The antibody Fv covered a largely helical surface of its target, a HEPN domain-containing protein from Bacteroidota, where stretches from near both ends of the chain formed a hydrophobic patch bordered by charged side chains. All structures and outcomes described here were computed, and none was measured.

Target sequence: MSKKKIHGERNAQLSASLTEGQVYYDWAVTTAFYAAIHFVEDKVLPCELNGKDCKNIGEVRKAYNTRGRHEARERLVGDHLAGVASQYKWLDDRSRYSRYVTYKVSSAEASKANQYVREIFEYCYSQ

Starting Fv: VH: EVQLVQSGAEVKKPGESLKISCKGSGYKFKLYAIGWVRQMPGKGLEWMGIIAPFWNLLRYSPSFQGQVTISADKSITTAYLQWSSLKASDTAMYYCARSLKGLPLALAHWGQGTLVTVSS VL: DIVMTQTPLSSPVTLGQPASISCRSSQSLLDGLGTTQLYWLQQRPGQPPRLLIYEASNRFSGVPDRFSGSGAGTDFTLKISRVEAEDVGVYYCMQGLEDPATFGGGTKVEIK

Structure prediction before any mutation:
């Protein structure tokens, strides 16, 4: 089991625990997103993009010529993991939105985050 | 097609234990939460709690916390609702339900119900 | 807990006529991304509940177009444009925004 998969699972388990605690739903969404980041990077990297071997998201950013790692990862997921691209984007958007626009997160949203990270995990690791 | 098949009706006495089941099929069981809903005779619906089997996510309504145990066994795609000591007031119909994708509390797929009768 | 209040308690209706059911929540059901977490269920006599409407206004698969949901914020309406015999039963609104999920008290639709 890779180190990225282990870190992803730890974040996903923390997210589930925070959701069960029914208090810190904003952190539950954030940790679910971090779990998704680990899973998608573990599944796709290393990879070859535009003739370059990319070992990490920083190199992917350079290969895609995006402004930041955030945009690069979203594109990487869209290109390589199309079946869960909408789940990944929702987690990304909701995590950022909770920190920068409003931090109030409903139990429904925390539950959805947990469902989406499970879908991403299954997509990445099921034959 | 998503199906939830519940165990059969139960007639019990106060103080007895009980574990009723809800077997899911037609979907990836471990990816979706199962909620339990109580309907007392002639009354409305009450949400009891929810379990997502994959990472053992479990939440109870405050009214049911400590009163029942919700669990799941992924290997046989089955969720459970369990009492250690039944009371006459536990007499009710119990439903399991699975949510819509992306709407975890939108209870779309319902089991047929399990009638539990508790009387002396 | 979010309190869900339904009116009327009973709605006797002549076949072919419309029915309208109201649901009010004690707080807004709008989530942080603009989605309304309001659902309508139908329970026919002797049957489990059945989802009719999700997110206030979307019909679930297999639900006839005579059923429609509307509303926003805290005030919601389920309409049956032409009541049929098979529509007899109890209708519940439900919020799916916050734990515990909560239901309205139900509205019994019956043929007079």
């Amino acid at each position: 089991m890779s180190k990225k998969k282990i870190h992803g699972e730890r974040n996903a388990q923390l997210s589930a625990s925070l959701t069960e605690g029914q208090v810190y739903y904003d952190w539950a969404v954030t940790t679910a997103f971090y779990a998704a980041i680990h899973f998608v990077e573990d599944k796709v990297l290393p990879c070859e993009l535009n003739g370059k071997d990319c070992k990490n998201i920083g190199e992917v950013r350079k290969a895609y010529n995006t402004r930041g790692r955030h945009e690069a990862r979203e594109r990487l997921v869209g290109d390589h993991l199309a079946g869960v691209a909408s789940q990944y984007k929702w987690l990304d958007d909701r995590s950022r939105y909770s920190r920068y626009v409003t931090y109030k997160v409903s139990s429904a949203e925390a539950s959805k985050a947990n469902q989406y990270v499970r879908e991403i995990f299954e997509y990445c690791y099921s034959q | 097609e998503v199906q939830l098949v519940q165990s059969g009706a139960e007639v019990k006495k106060p103080g007895e234990s009980l574990k009723i089941s809800c077997k899911g099929s037609g979907y990836k069981f471990k990816l979706y939460a199962i909620g339990w809903v109580r309907q007392m005779p002639g009354k409305g619906l009450e949400w009891m709690g929810i379990i997502a089997p994959f990472w053992n996510l479990l939440r109870y309504s405050p009214s049911f916390q400590g009163q029942v145990t919700i669990s799941a066994d992924k290997s046989i795609t089955t969720a459970y609702l369990q009492w250690s000591s039944l009371k006459a007031s536990d007499t009710a119909m119990y439903y399991c339900a699975r949510s819509l994708k992306g709407l975890p509390l939108a209870l779309a797929h319902w089991g047929q119900g399990t009638l539990v009768t508790v009387s002396s | 807990d979010i309190v869900m209040t339904q009116t009327p308690l009973s709605s006797p209706v002549t076949l072919g006529q419309p029915a309208s059911i109201s649901c009010r929540s004690s707080q807004s059901l709008l989530d942080g991304l603009g989605t309304t977490q309001l659902y309508w269920l139908q329970q026919r006599p002797g049957q489990p509940p059945r989802l009719l409407i999700y997110e206030a206004s979307n019909r679930f698969s297999g639900v006839p177009d005579r059923f429609s949901g509307s509303g926003a914020g805290t005030d919601f309406t389920l309409k049956i444009s032409r009541v049929e015999a098979e529509d007899v039963g109890v209708y519940y609104c439900m919020q799916g925004l916050e734990d515990p999920a909560t239901f309205g008290g139900g509205t019994k639709v019956e043929i007079k």

Residues are numbered sequentially along each chain, and binder residues are marked VH or VL. At the outset, VH Phe54 and Trp55 lay against target Arg118 and Phe121, with VH Leu31 nearby at target Glu122. VH Pro104 rested on target Ser111 and Lys112, while the VL loops covered target Ser106 to Glu109 and reached Trp90 and Arg94. Each candidate was compared with the parent sequence, meaning the best design up to that point.

VH L31E made the modelled interaction much weaker. The leucine had leaned on target Arg118 and Glu122, with its backbone hydrogen-bonded to the arginine. No reliable bound arrangement emerged for the variant, but a carboxylate here may have been repelled by target Glu119 and Glu122.

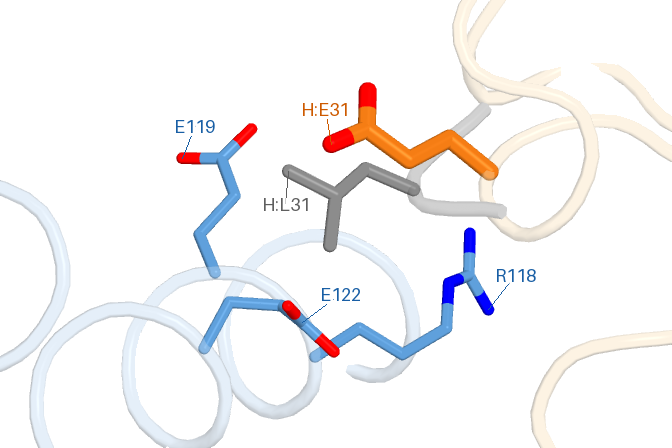
VH L31E beside target Arg118, Glu119 and Glu122, with the old side chain in gray, the new one in orange and target residues in blue. The close-ups each come from a single predicted structure, whose polar contacts are dashed; some don't hold up in repeat predictions, and the text doesn't count them.

VH S99E was computed to be favorable and entered the parent sequence. The serine had only grazed target Gln115, whereas glutamate hydrogen-bonded to it and formed a salt bridge with target Arg118, probably helped by both its length and its charge. Nearby, VH Tyr32 gained a hydrogen bond to target Glu119 and the VH Leu100 backbone gained one to Gln115, although the VH Leu58 backbone lost its bond to target Glu20.

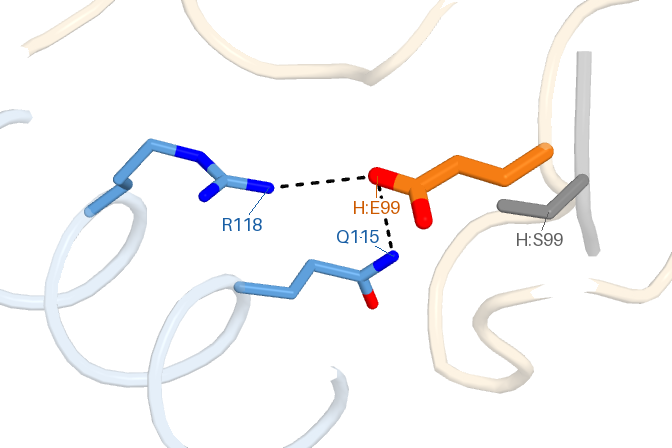
VH S99E with target Gln115 and Arg118.

VH L58I left predicted affinity essentially unchanged and was not kept. Both isomers merely brushed target Glu20, so the side chain appeared to contribute little.

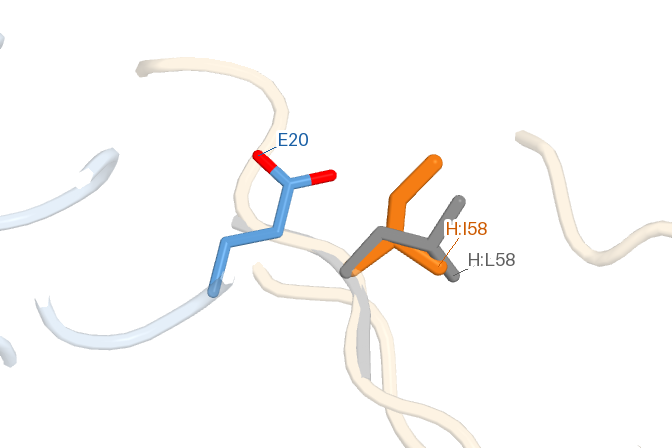
VH L58I next to target Glu20.

The candidate combining VH P104Q with VL G32Y was strongly disfavored by the calculation and could not be placed with confidence. The proline had fitted against target Ser111 and Lys112, and the glycine backbone had bonded to target Glu109. Larger residues might have crowded either site, but their effects could not be separated.

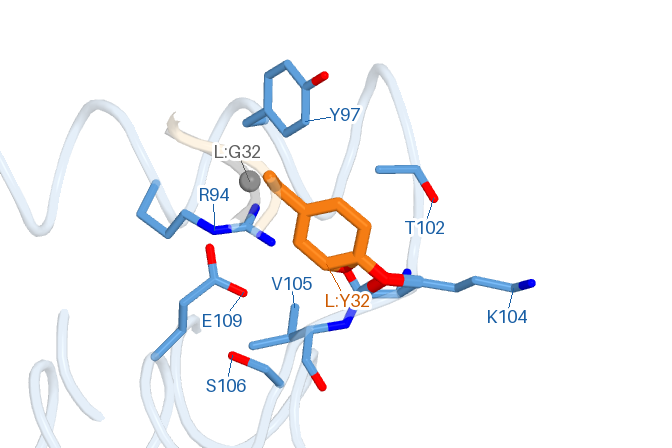
VL G32Y among target residues including Arg94, Tyr97 and Glu109.

VH R59T/P104E with VL G32D was expected to reduce affinity sharply. Besides replacing the same proline and glycine, it removed an arginine that lay along target Thr19 and Glu20 and hydrogen-bonded to Ser111. Added negative charge near target Glu20 and Glu109 was a plausible cause, though there was no dependable structure to confirm it.

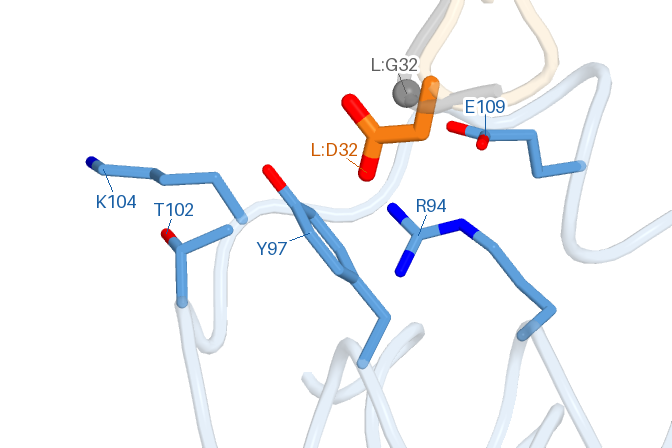
VL G32D laid onto the earlier design's pose, near target Arg94, Lys104 and Glu109.

With VH R59Y/E99S and VL L33N, the modelled interaction became far weaker and its geometry uncertain. The reversion at VH 99 gave up the glutamate that engaged target Gln115 and Arg118, which probably cost something. The loss of VH Arg59, or of the VL leucine against target Trp90 and Arg94, may have added to it.

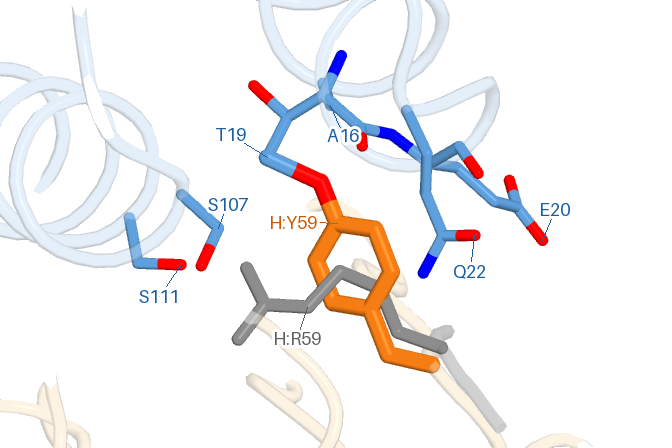
VH R59Y with target Thr19, Glu20, Gln22 and Ser111.

The calculation favored VL L33S, which was carried forward. Leucine had touched target Trp90 and Arg94; serine kept the tryptophan contact and added a backbone hydrogen bond to target Glu109. VH Arg59 also gained a bond to target Ser107. A smaller residue may have let the loop settle more comfortably on this partly charged surface.

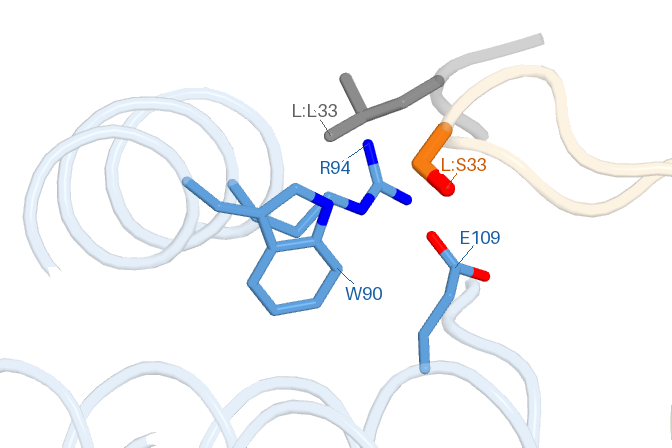
VL L33S beside target Trp90, Arg94 and Glu109.

VL S33D was computed to be neutral, so serine stayed. Aspartate hydrogen-bonded to target Trp90 and formed a salt bridge with Lys112, and further bonds appeared elsewhere. However, VL Gly32 lost its bond to target Glu109, and VH Arg59 and VL Asp99 lost theirs to target Ser107. The gains and losses apparently cancelled.

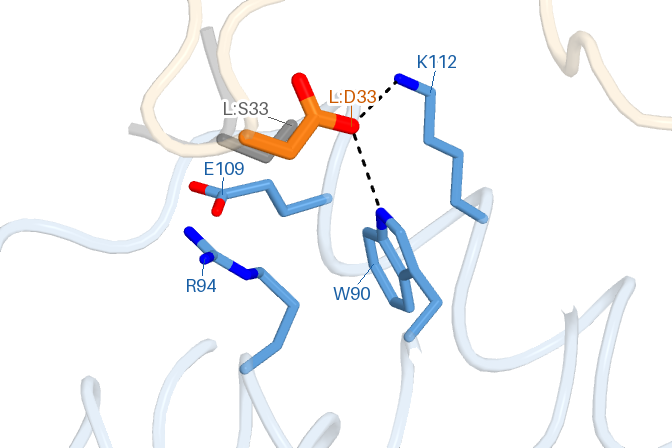
VL S33D with target Trp90, Arg94, Glu109 and Lys112.

Pairing VH W55Y with VL S33R was computed to be highly unfavorable, and no trustworthy complex resulted. The tryptophan had spread across target Ala12, Gln13, Phe39, Val117, Arg118 and Phe121, an area tyrosine might cover less well. The new arginine could also have been repelled by target Arg94 and Lys112, so neither edit could be blamed alone.

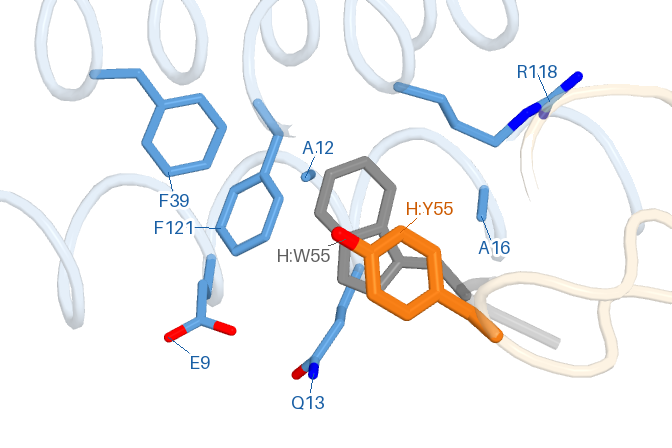
VH W55Y laid onto the earlier design's pose, near target Ala12, Gln13, Arg118 and Phe121.

VL D99E made no appreciable difference to the modelled interaction and was set aside. The longer acid kept the hydrogen bond to target Gln22 but bonded to Ser107 through its backbone. VL Glu98 gained a bond to that serine while VH Arg59 lost one, suggesting an even exchange.

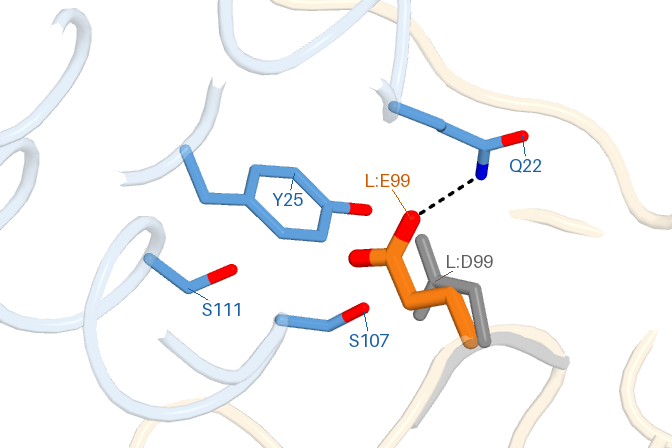
VL D99E with target Gln22, Tyr25, Ser107 and Ser111.

The modelled interaction got weaker with VH E99I. Isoleucine scarcely reached target Gln115 and could not replace the salt bridge to Arg118. The backbone bonds from VH Leu100 and Gly102 to Gln115 disappeared too, as did the bond from VH Tyr32 to target Glu119. The glutamate therefore seemed to support a wider polar network.

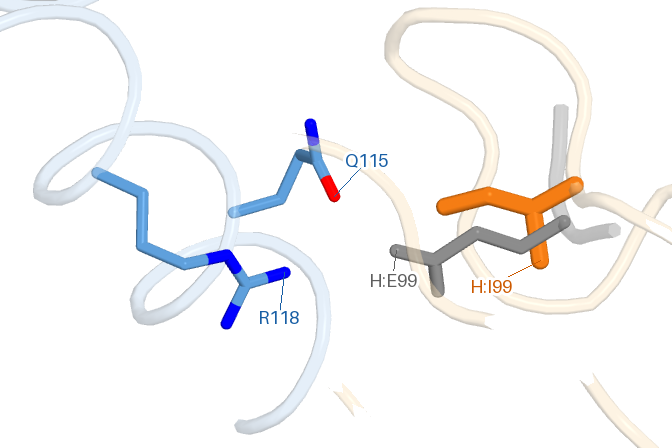
VH E99I facing target Gln115 and Arg118.

VL D31N was disfavored by the calculation. It removed a negative charge close to target Glu109 while keeping contact with that residue, which might have seemed helpful. VL Ser33 gained hydrogen bonds but left target Trp90, VL Gln37 left target Ala108, and VH Arg59 lost its bond to target Ser107. These mixed changes did not clearly explain the result.

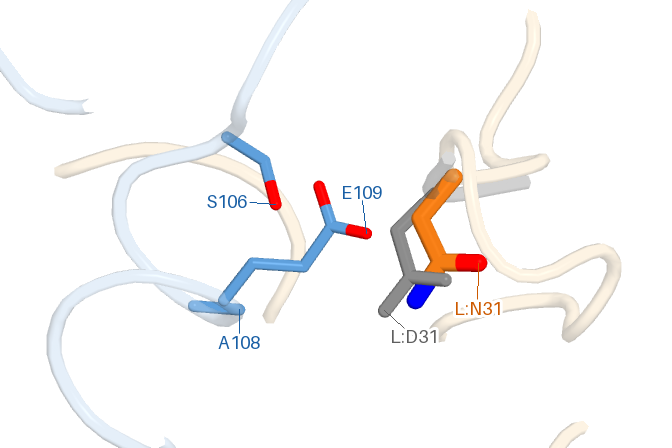
VL D31N near target Ser106, Ala108 and Glu109.

VH K28L was expected to reduce affinity. Leucine still lay against target Glu122 but lacked the lysine's salt bridge to it. With no other contact changing, the positive charge was the likely reason to retain lysine.

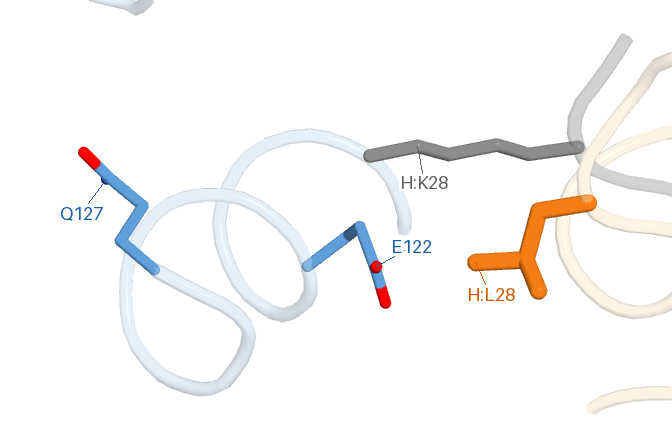
VH K28L with target Glu122 and Gln127.

VH L58I with VL S33T came out level with the parent sequence in the calculation and did not replace it. The isoleucine stayed at the fringe of target Glu20. Threonine touched target Trp90 and Glu109 without serine's backbone bond, suggesting that several small polar residues could serve here.

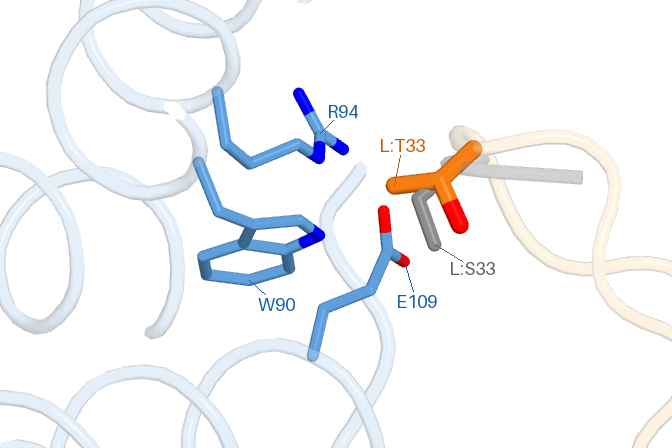
VL S33T beside target Trp90, Arg94 and Glu109.

VH A52D/L57S/L58I strengthened the modelled interaction, and all three edits joined the parent sequence. Where alanine had hardly reached target Arg118, aspartate formed a salt bridge. VH Ser57 gave up the leucine's contacts with target Thr19 and Asn114 but hydrogen-bonded to the backbone of Ala16. Meanwhile, VH Trp55 left target Phe39, Val117 and Phe121 and picked up Glu9 and Ala16. Since VH L58I had been neutral alone, the two polar edits were the likelier contributors, in unknown shares.

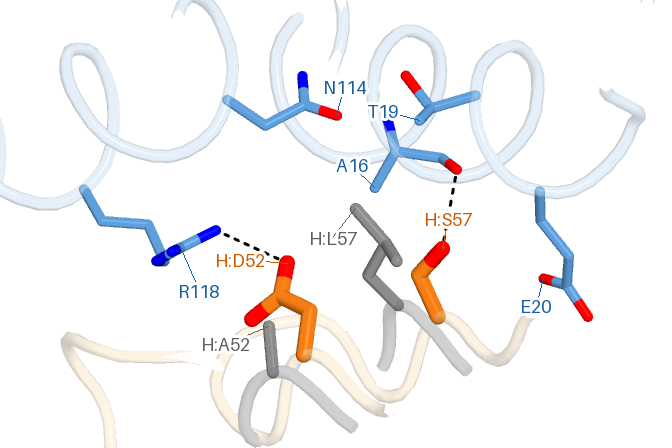
VH L57S and A52D with target Ala16, Thr19, Glu20, Asn114 and Arg118.

VH L31Y/L103S was expected to enhance affinity and was adopted. Tyrosine preserved the leucine's contacts with target Arg118 and Glu122, and VH 103 remained marginal to target Gln115. VH Glu99 gained close contact with Gln115 as VH Tyr32 lost it, and VH Lys30 lost its salt bridge to Glu122. The contacts offered no clear reason for the gain, and neither edit was tested alone.

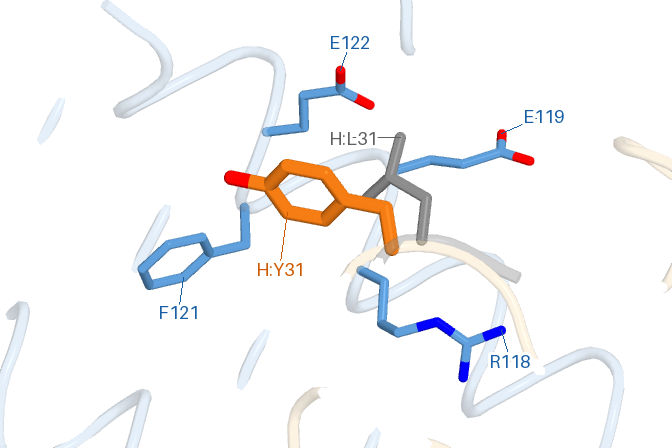
VH L31Y with target Arg118, Glu119, Phe121 and Glu122.

That candidate was the best overall, carrying VH L31Y/A52D/L57S/L58I/S99E/L103S and VL L33S. Its complex was predicted with confidence, and its modelled interaction was far stronger than that of the starting Fv.

Final Fv: VH: EVQLVQSGAEVKKPGESLKISCKGSGYKFKYYAIGWVRQMPGKGLEWMGIIDPFWNSIRYSPSFQGQVTISADKSITTAYLQWSSLKASDTAMYYCARELKGSPLALAHWGQGTLVTVSS VL: DIVMTQTPLSSPVTLGQPASISCRSSQSLLDGSGTTQLYWLQQRPGQPPRLLIYEASNRFSGVPDRFSGSGAGTDFTLKISRVEAEDVGVYYCMQGLEDPATFGGGTKVEIK

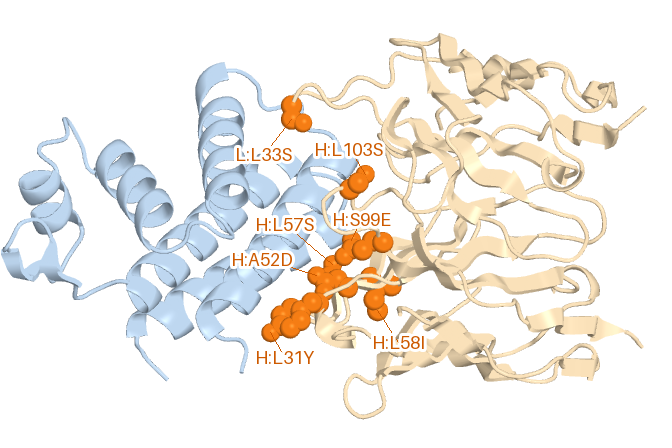
The whole final complex, with the target in pale blue, the binder in pale orange and side chains that differ from the start as orange spheres.

Taken together, the predictions favored a binder that met target Gln115 and Arg118 with acidic side chains, most clearly glutamate at VH 99 and probably aspartate at VH 52, and met target Glu122 with lysine at VH 28. They favored a small polar residue at VL 33 beside target Trp90, and aspartate over asparagine at VL 31. Tyrosine at VH 31 and serine at VH 57 and 103 were supported only in combination. The best design also kept aromatic VH Phe54 and Trp55 on the helices, VH Arg59 and an acid at VL 99 by target Gln22 and Ser107, and compact VH Pro104 and VL Gly32.

The calculations argued against glutamate at VH 31 and against exchanging the charges at VH 28 or 99 for aliphatic groups. Every candidate that replaced VH Trp55, Arg59, Pro104 or VL Gly32 was strongly disfavored, although each carried several edits, so the need for any one of those residues remained an inference.